The target is a bacterial YdhG-like domain-containing protein.

Target sequence: MFAPKVRKHAPHQFVLDAIEHLSPATRPMFGCLAVYLQEKIVFILRDRPRAPQDNGLWIATTIEHHASLRRDFPNLRSIGVLGKDVTGWQILPADAPDFEEAALRACAMVEARDPRIGKIPKARRKPKSRR

Starting nanobody, numbered sequentially along its chain: QVQLQESGGGLVQPGGSLRLSCAASGDISSILLKGWYRQSPGKQRELVATILPGGVPHHVYSVKGRFTISRENAKNAWYLQMNSLKPEDTGVYYCHALLEGARDSWGQGTQVTVSS

The two are predicted to dock like this:
Amino acid sequence: MFAPKVRKHAPHQFVLDAIEHLSPATRPMFGCLAVYLQEKIVFILRDRPRAPQDNGLWIATTIEHHASLRRDFPNLRSIGVLGKDVTGWQILPADAPDFEEAALRACAMVEARDPRIGKIPKARRKPKSRR
Amino acid sequence: QVQLQESGGGLVQPGGSLRLSCAASGDISSILLKGWYRQSPGKQRELVATILPGGVPHHVYSVKGRFTISRENAKNAWYLQMNSLKPEDTGVYYCHALLEGARDSWGQGTQVTVSS
């Protein structure tokens, strides 16, 4: 039985390549890819036809870190796809001229364990499945 | 601290080749990414190529297939082989290291001019 190859690479594959040695886990989400290191979500990789201005690399962070991260990332901004409310998510936009540089810098910051990147998701439903 | 020294820039005709070299000294173990940037007249400095963790090369779209980044760990050096050069590749080329703590180290720059 022949199965065709389903798709080309994941959204923004070079990001996954840059952190492959950290053994990330990924979870598909309707055209997005959530990226985890251990129990922390660090990125969402988005490349969808709808609302393309929010395509790119979403950094998992908290509001108190937005100002310092924007000093490191001149094109960093809040996402717009969830309306006007400011969330913790900050995007490196895929259509920004510095996207590849910024995404790779974020990968290096994750490797260096920069505390501004990464969040532990809300409480897990089945912690026993880990044992 | 990391110090970087570039060499290999110059004047070439369109279609020509150049090889840039970057030598690093100091706290080499603090280097996370090894790369090359360029700055064209009137434009902002932009990434050209970088060596990702694990040694995987990454090139931006505009140079892919024409430029090749490589490294020589024994010499603490990395290189940019530039083939099929175009006038739009003209600019000052900087070697770059991204260090632990997301700090940058830059070379002084070497001029590359592609002109008939």

All structures and binding outcomes here are computed predictions, not measurements.

## Leu52 to Lys

Q: What happens when Leu52, in the binder's CDR2 loop, becomes Lys?

A: The mutant ranks lower than the starting design, which remains the parent, the design on which new replacements are made. Leu52 rests against target Asp17, Ala18 and Leu104. Lys hydrogen-bonds to the Ala18 backbone, meets target His21 and forms a salt bridge with target Glu111, but leaves Asp17 and Leu104. Elsewhere, binder Leu32 gains target Ala112, while binder Pro53, Leu98 and Ala102 lose contacts. The new polar links apparently do not repay the lost packing.

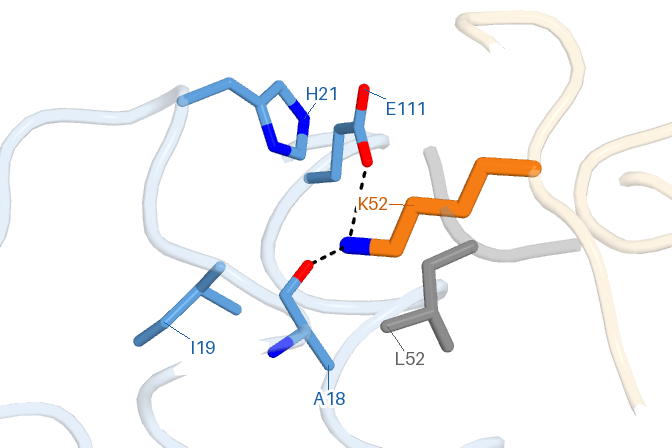
Leu52 (gray) to Lys (orange), with target Ala18, Ile19, His21 and Glu111 in blue and the old binder laid onto the new pose. Throughout, dashed lines are the polar contacts of just the one model drawn; a bond that most other predictions lack is treated as absent in the text.

## Leu33 to Phe

Q: How does Leu33 to Phe, in CDR1, fare?

A: It outperforms the parent in silico and is carried forward. Leu touches target Leu104, and Phe keeps that contact while also reaching target Ala18. The larger ring probably covers these nonpolar helix residues more fully.

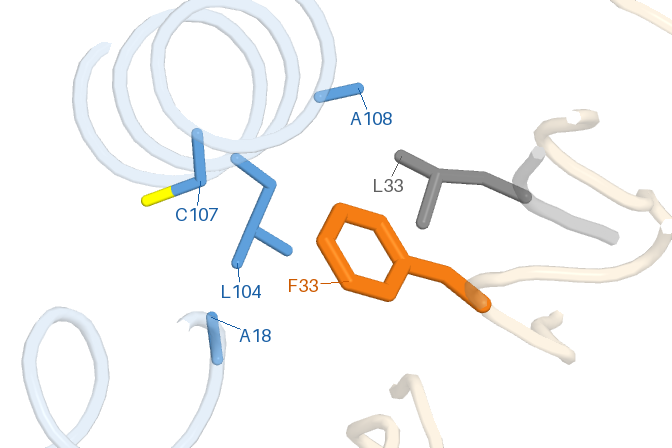
Leu33 to Phe, with target Ala18, Leu104, Cys107 and Ala108.

## Pro53 to Thr

Q: What does Pro53 to Thr do in CDR2?

A: This mutant ranks higher and becomes the parent. Pro lies against target Ala18 and His21 but cannot donate a hydrogen bond. Thr stays against His21 and hydrogen-bonds both to it and to the Ala18 backbone. A small polar residue seems well matched to these partners.

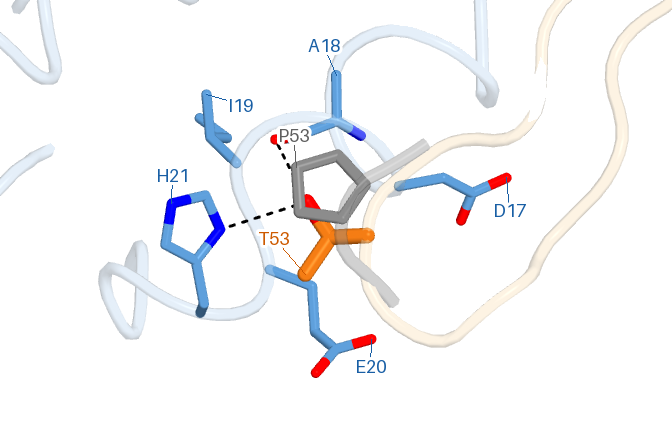
Pro53 to Thr, beside target Asp17 through His21.

## Val56 to Tyr

Q: What follows from Val56 to Tyr, further along CDR2?

A: The design underperforms in silico, so Val stays. Val touches target Asp17. Tyr keeps that contact, extends to target Arg7 and Glu20, and hydrogen-bonds to Glu20. These added contacts do not explain the drop.

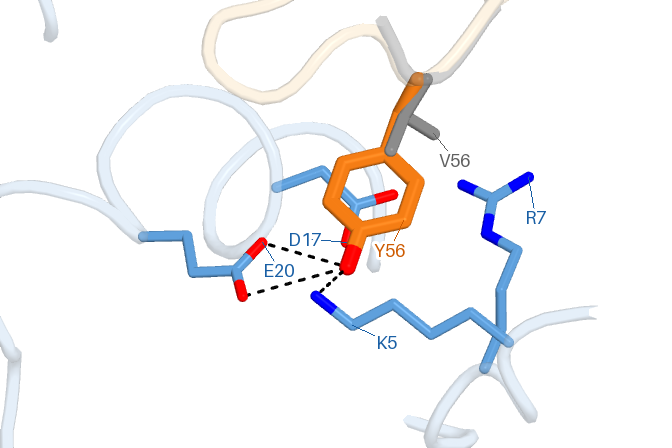
Val56 to Tyr, with target Lys5, Arg7, Asp17 and Glu20.

## His58 to Tyr

Q: How does the CDR2 replacement His58 to Tyr compare with the parent?

A: It ranks lower, and His is retained. Both rings sit against target Phe14 and Glu100, and Tyr also hydrogen-bonds to that glutamate. His makes such a bond in the starting design, though not in this parent. The contacts offer no clear reason for the result.

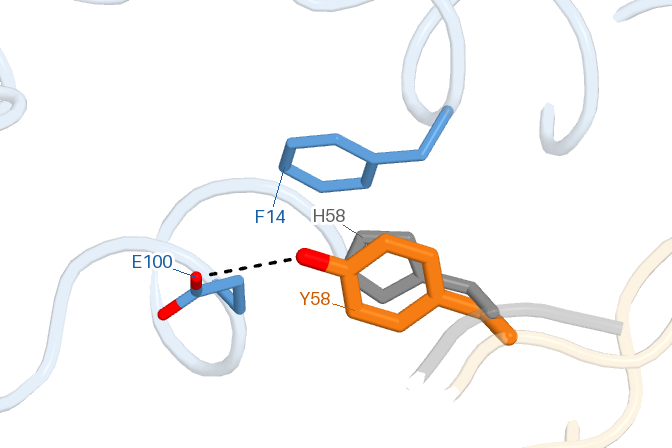
His58 to Tyr, with target Phe14 and Glu100.

## Thr53 to Lys

Q: What is the effect of Thr53 to Lys in CDR2?

A: The mutant underperforms the parent in silico and is set aside. Lys still touches target His21, but Thr's hydrogen bonds to His21 and the target Ala18 backbone are gone. The binder's Glu100 also no longer sits near the like-charged target Glu111. Any relief from that is probably outweighed by losing the short-range bonds that Thr supplies.

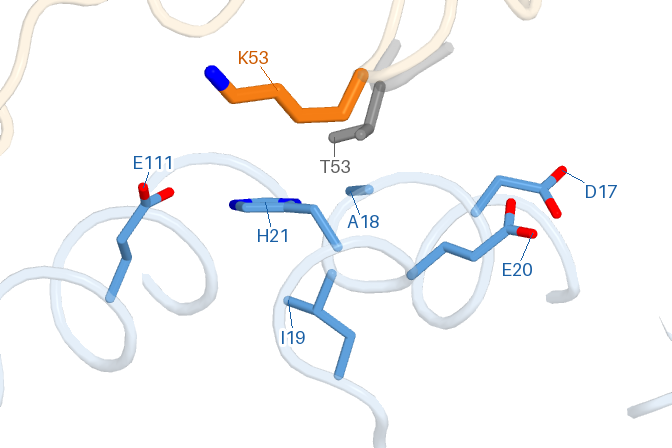
Thr53 to Lys, with target Asp17 through His21 and Glu111.

## Phe33 to Ile

Q: Where does Phe33 to Ile, in CDR1, leave the design?

A: It ranks far lower, so Phe stays. In this parent the ring spans target Ala18, Leu104 and Cys107, whereas Ile reaches only Leu104. Binder Leu52 also loses target Phe14, and binder Thr53 loses its hydrogen bonds to target Ala18 and His21. This suggests that the ring both covers a nonpolar patch and helps seat CDR2.

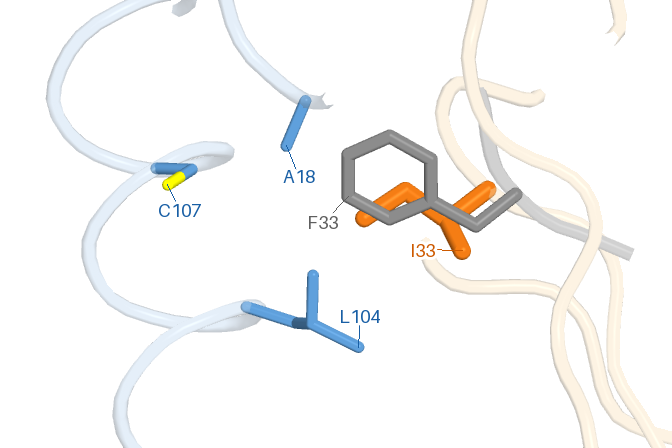
Phe33 to Ile, with target Ala18, Leu104 and Cys107.

## Leu52 to Met

Q: How does the design respond to Leu52 to Met in CDR2?

A: It underperforms in silico, and the parent is kept. Leu now touches target Phe14, Asp17, Ala18 and Leu104, and Met retains all but Leu104. Binder Thr53 loses its bond to the Ala18 backbone, and binder Glu100 is no longer close to target Glu111. Since Met is also hydrophobic, the branched shape of Leu seems to matter.

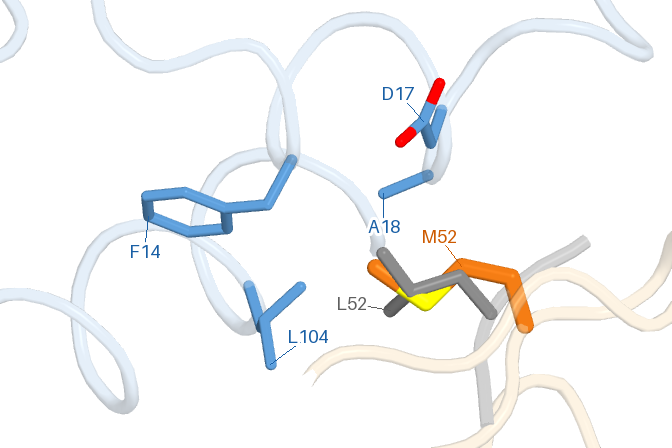
Leu52 to Met, with target Phe14, Asp17, Ala18 and Leu104.

## Leu52 to Ala

Q: What about Leu52 to Ala?

A: This mutant ranks far lower and is dropped. The prediction cannot place the binder on the target reliably, so no new contacts can be described. A methyl group is plausibly too small to fill the space Leu occupies among target Phe14, Asp17, Ala18 and Leu104.

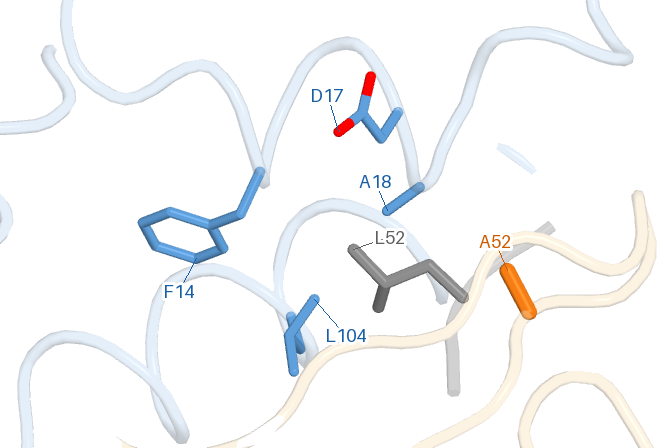
Leu52 to Ala, with target Phe14, Asp17, Ala18 and Leu104.

## Glu100 to Arg

Q: What comes of Glu100 to Arg in the binder's CDR3?

A: The mutant outperforms the parent in silico and takes its place. Glu puts a negative charge near target Glu111, which is also negative. Arg lies against Glu111 and forms a salt bridge with it. Turning repulsion into attraction is the likely source of the gain.

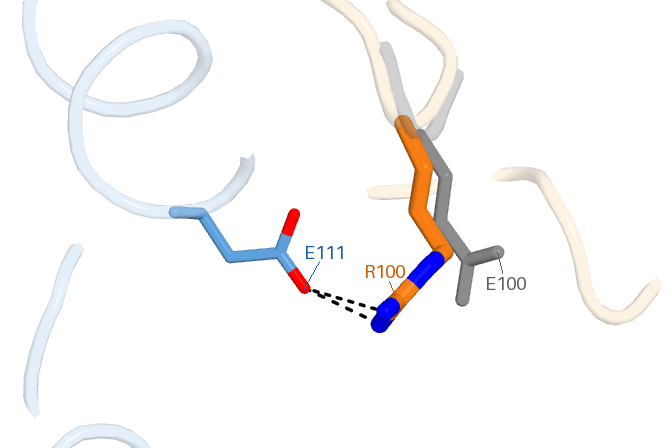
Binder Glu100 to Arg, with target Glu111.

## Lys34 to Arg

Q: How does Lys34 to Arg, in CDR1, rank?

A: It is about level with the parent, and Lys stays. Neither side chain makes lasting contact with the target, and both are positively charged, which probably explains the lack of change.

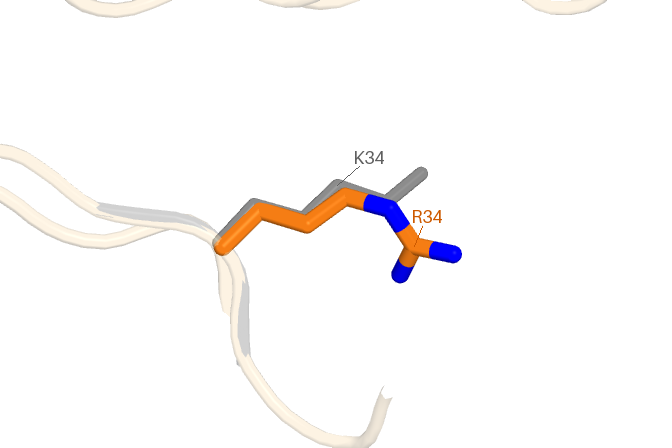
Lys34 to Arg, with no target residue close enough to be drawn.

## Leu32 to Ile

Q: What happens with Leu32 to Ile in CDR1?

A: The design underperforms in silico by a wide margin, so Leu is retained. Both isomers touch target Ala108, but in the mutant binder Arg100 no longer nestles against target Glu111. Ile branches closer to the backbone and may disturb the local fit, though the contacts hardly account for so large a fall.

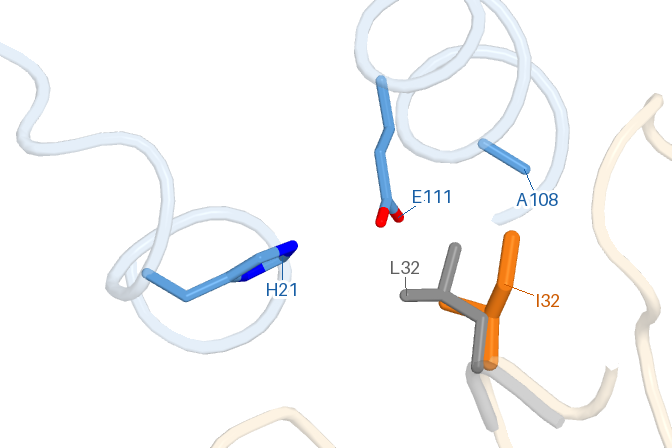
Leu32 to Ile, with target His21, Ala108 and Glu111.

## Val56 to His

Q: How does Val56 to His fare in CDR2?

A: The ranking is essentially unchanged, and Val stays. His keeps Val's contact with target Asp17 and adds a hydrogen bond to target Glu20. Tyr makes that bond too and neither ranks higher, so it appears to be worth little, perhaps because water competes for the glutamate.

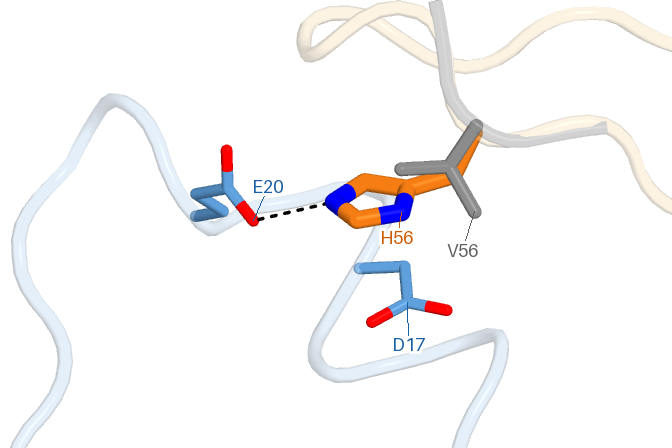
Val56 to His, with target Asp17 and Glu20.

## Leu52 to His

Q: What does Leu52 to His do in CDR2?

A: It ranks far lower than the parent and is not kept. His touches target Ala18 and His21 and hydrogen-bonds to the Ala18 backbone, but gives up Leu's contacts with target Phe14, Asp17 and Leu104. Binder Phe33 also loses target Cys107, and binder Thr53 parts from His21. A polar ring seems to fit this largely nonpolar site poorly and to unsettle its neighbours.

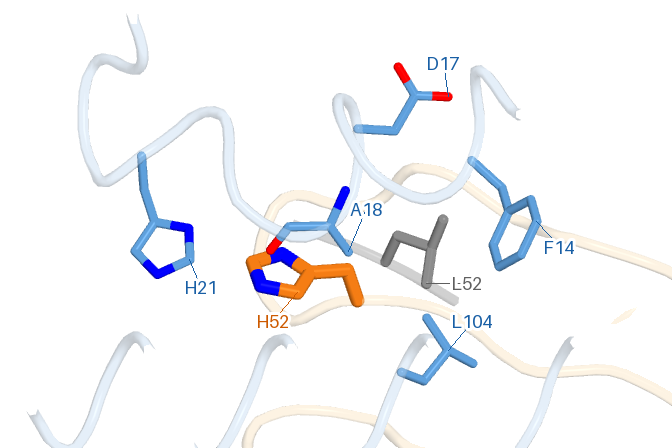
Leu52 to His, with target Phe14, Asp17, Ala18, His21 and Leu104.

## Leu99 to Phe

Q: What is the result of Leu99 to Phe in CDR3?

A: Mutant and parent rank about equally, so Leu remains. Either side chain only grazes target Ala108. Nearby, binder Gly101 gains a backbone-to-backbone hydrogen bond with Ala108, and binder Ala102 settles against target Arg105 and Met109. Why these additions bring no benefit is unclear.

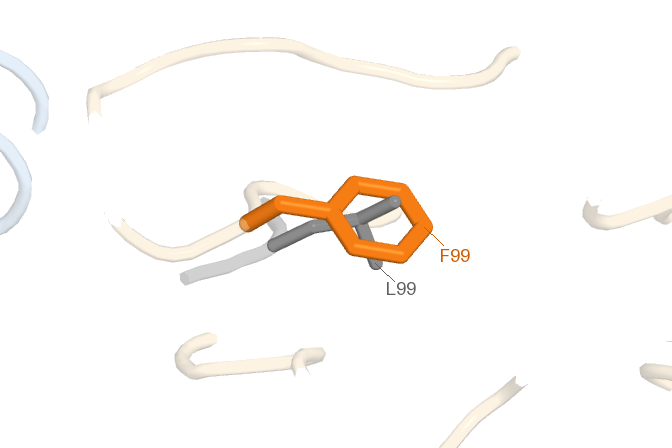
Leu99 to Phe, with no target residue close enough to be drawn.

## The resulting design

The best design combines Leu33 to Phe, Pro53 to Thr and Glu100 to Arg. It ranks far higher than the starting nanobody, and its interface is predicted with confidence.

Final sequence: QVQLQESGGGLVQPGGSLRLSCAASGDISSILFKGWYRQSPGKQRELVATILTGGVPHHVYSVKGRFTISRENAKNAWYLQMNSLKPEDTGVYYCHALLRGARDSWGQGTQVTVSS

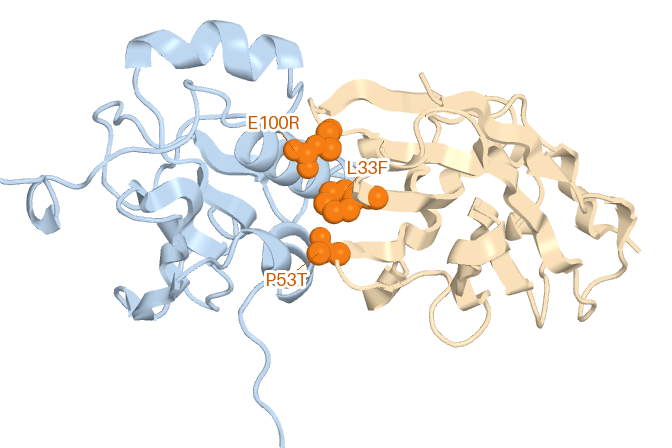
The whole final complex, with the target pale blue, the binder pale orange and the side chains that differ from the start as orange spheres.

## What the target wants from a binder

The predictions favor a closely fitted hydrophobic centre on the target's helices. Binder position 33 does best with an aromatic ring across target Ala18, Leu104 and Cys107. Position 52 prefers Leu, which links target Phe14, Asp17 and Ala18 with Leu104, and position 32 prefers Leu to Ile against target Ala108.

Around that centre, they favor a small hydrogen-bonding residue at binder position 53, facing target Ala18 and His21, and a positive charge at binder position 100, opposite target Glu111. The modelled interface also includes binder His58 against target Phe14 and Glu100, and binder Leu98, Ala102 and Asp104 around target Arg105, although these CDR3 residues are untested by replacement.

The predictions argue against shrinking position 52 or making it polar, placing Lys at 53 or Tyr at 56 or 58, and leaving a negative charge beside target Glu111. Hydrophobic residues are not interchangeable at binder positions 32, 33 and 52, and extra contacts at the edge do not by themselves improve predicted binding.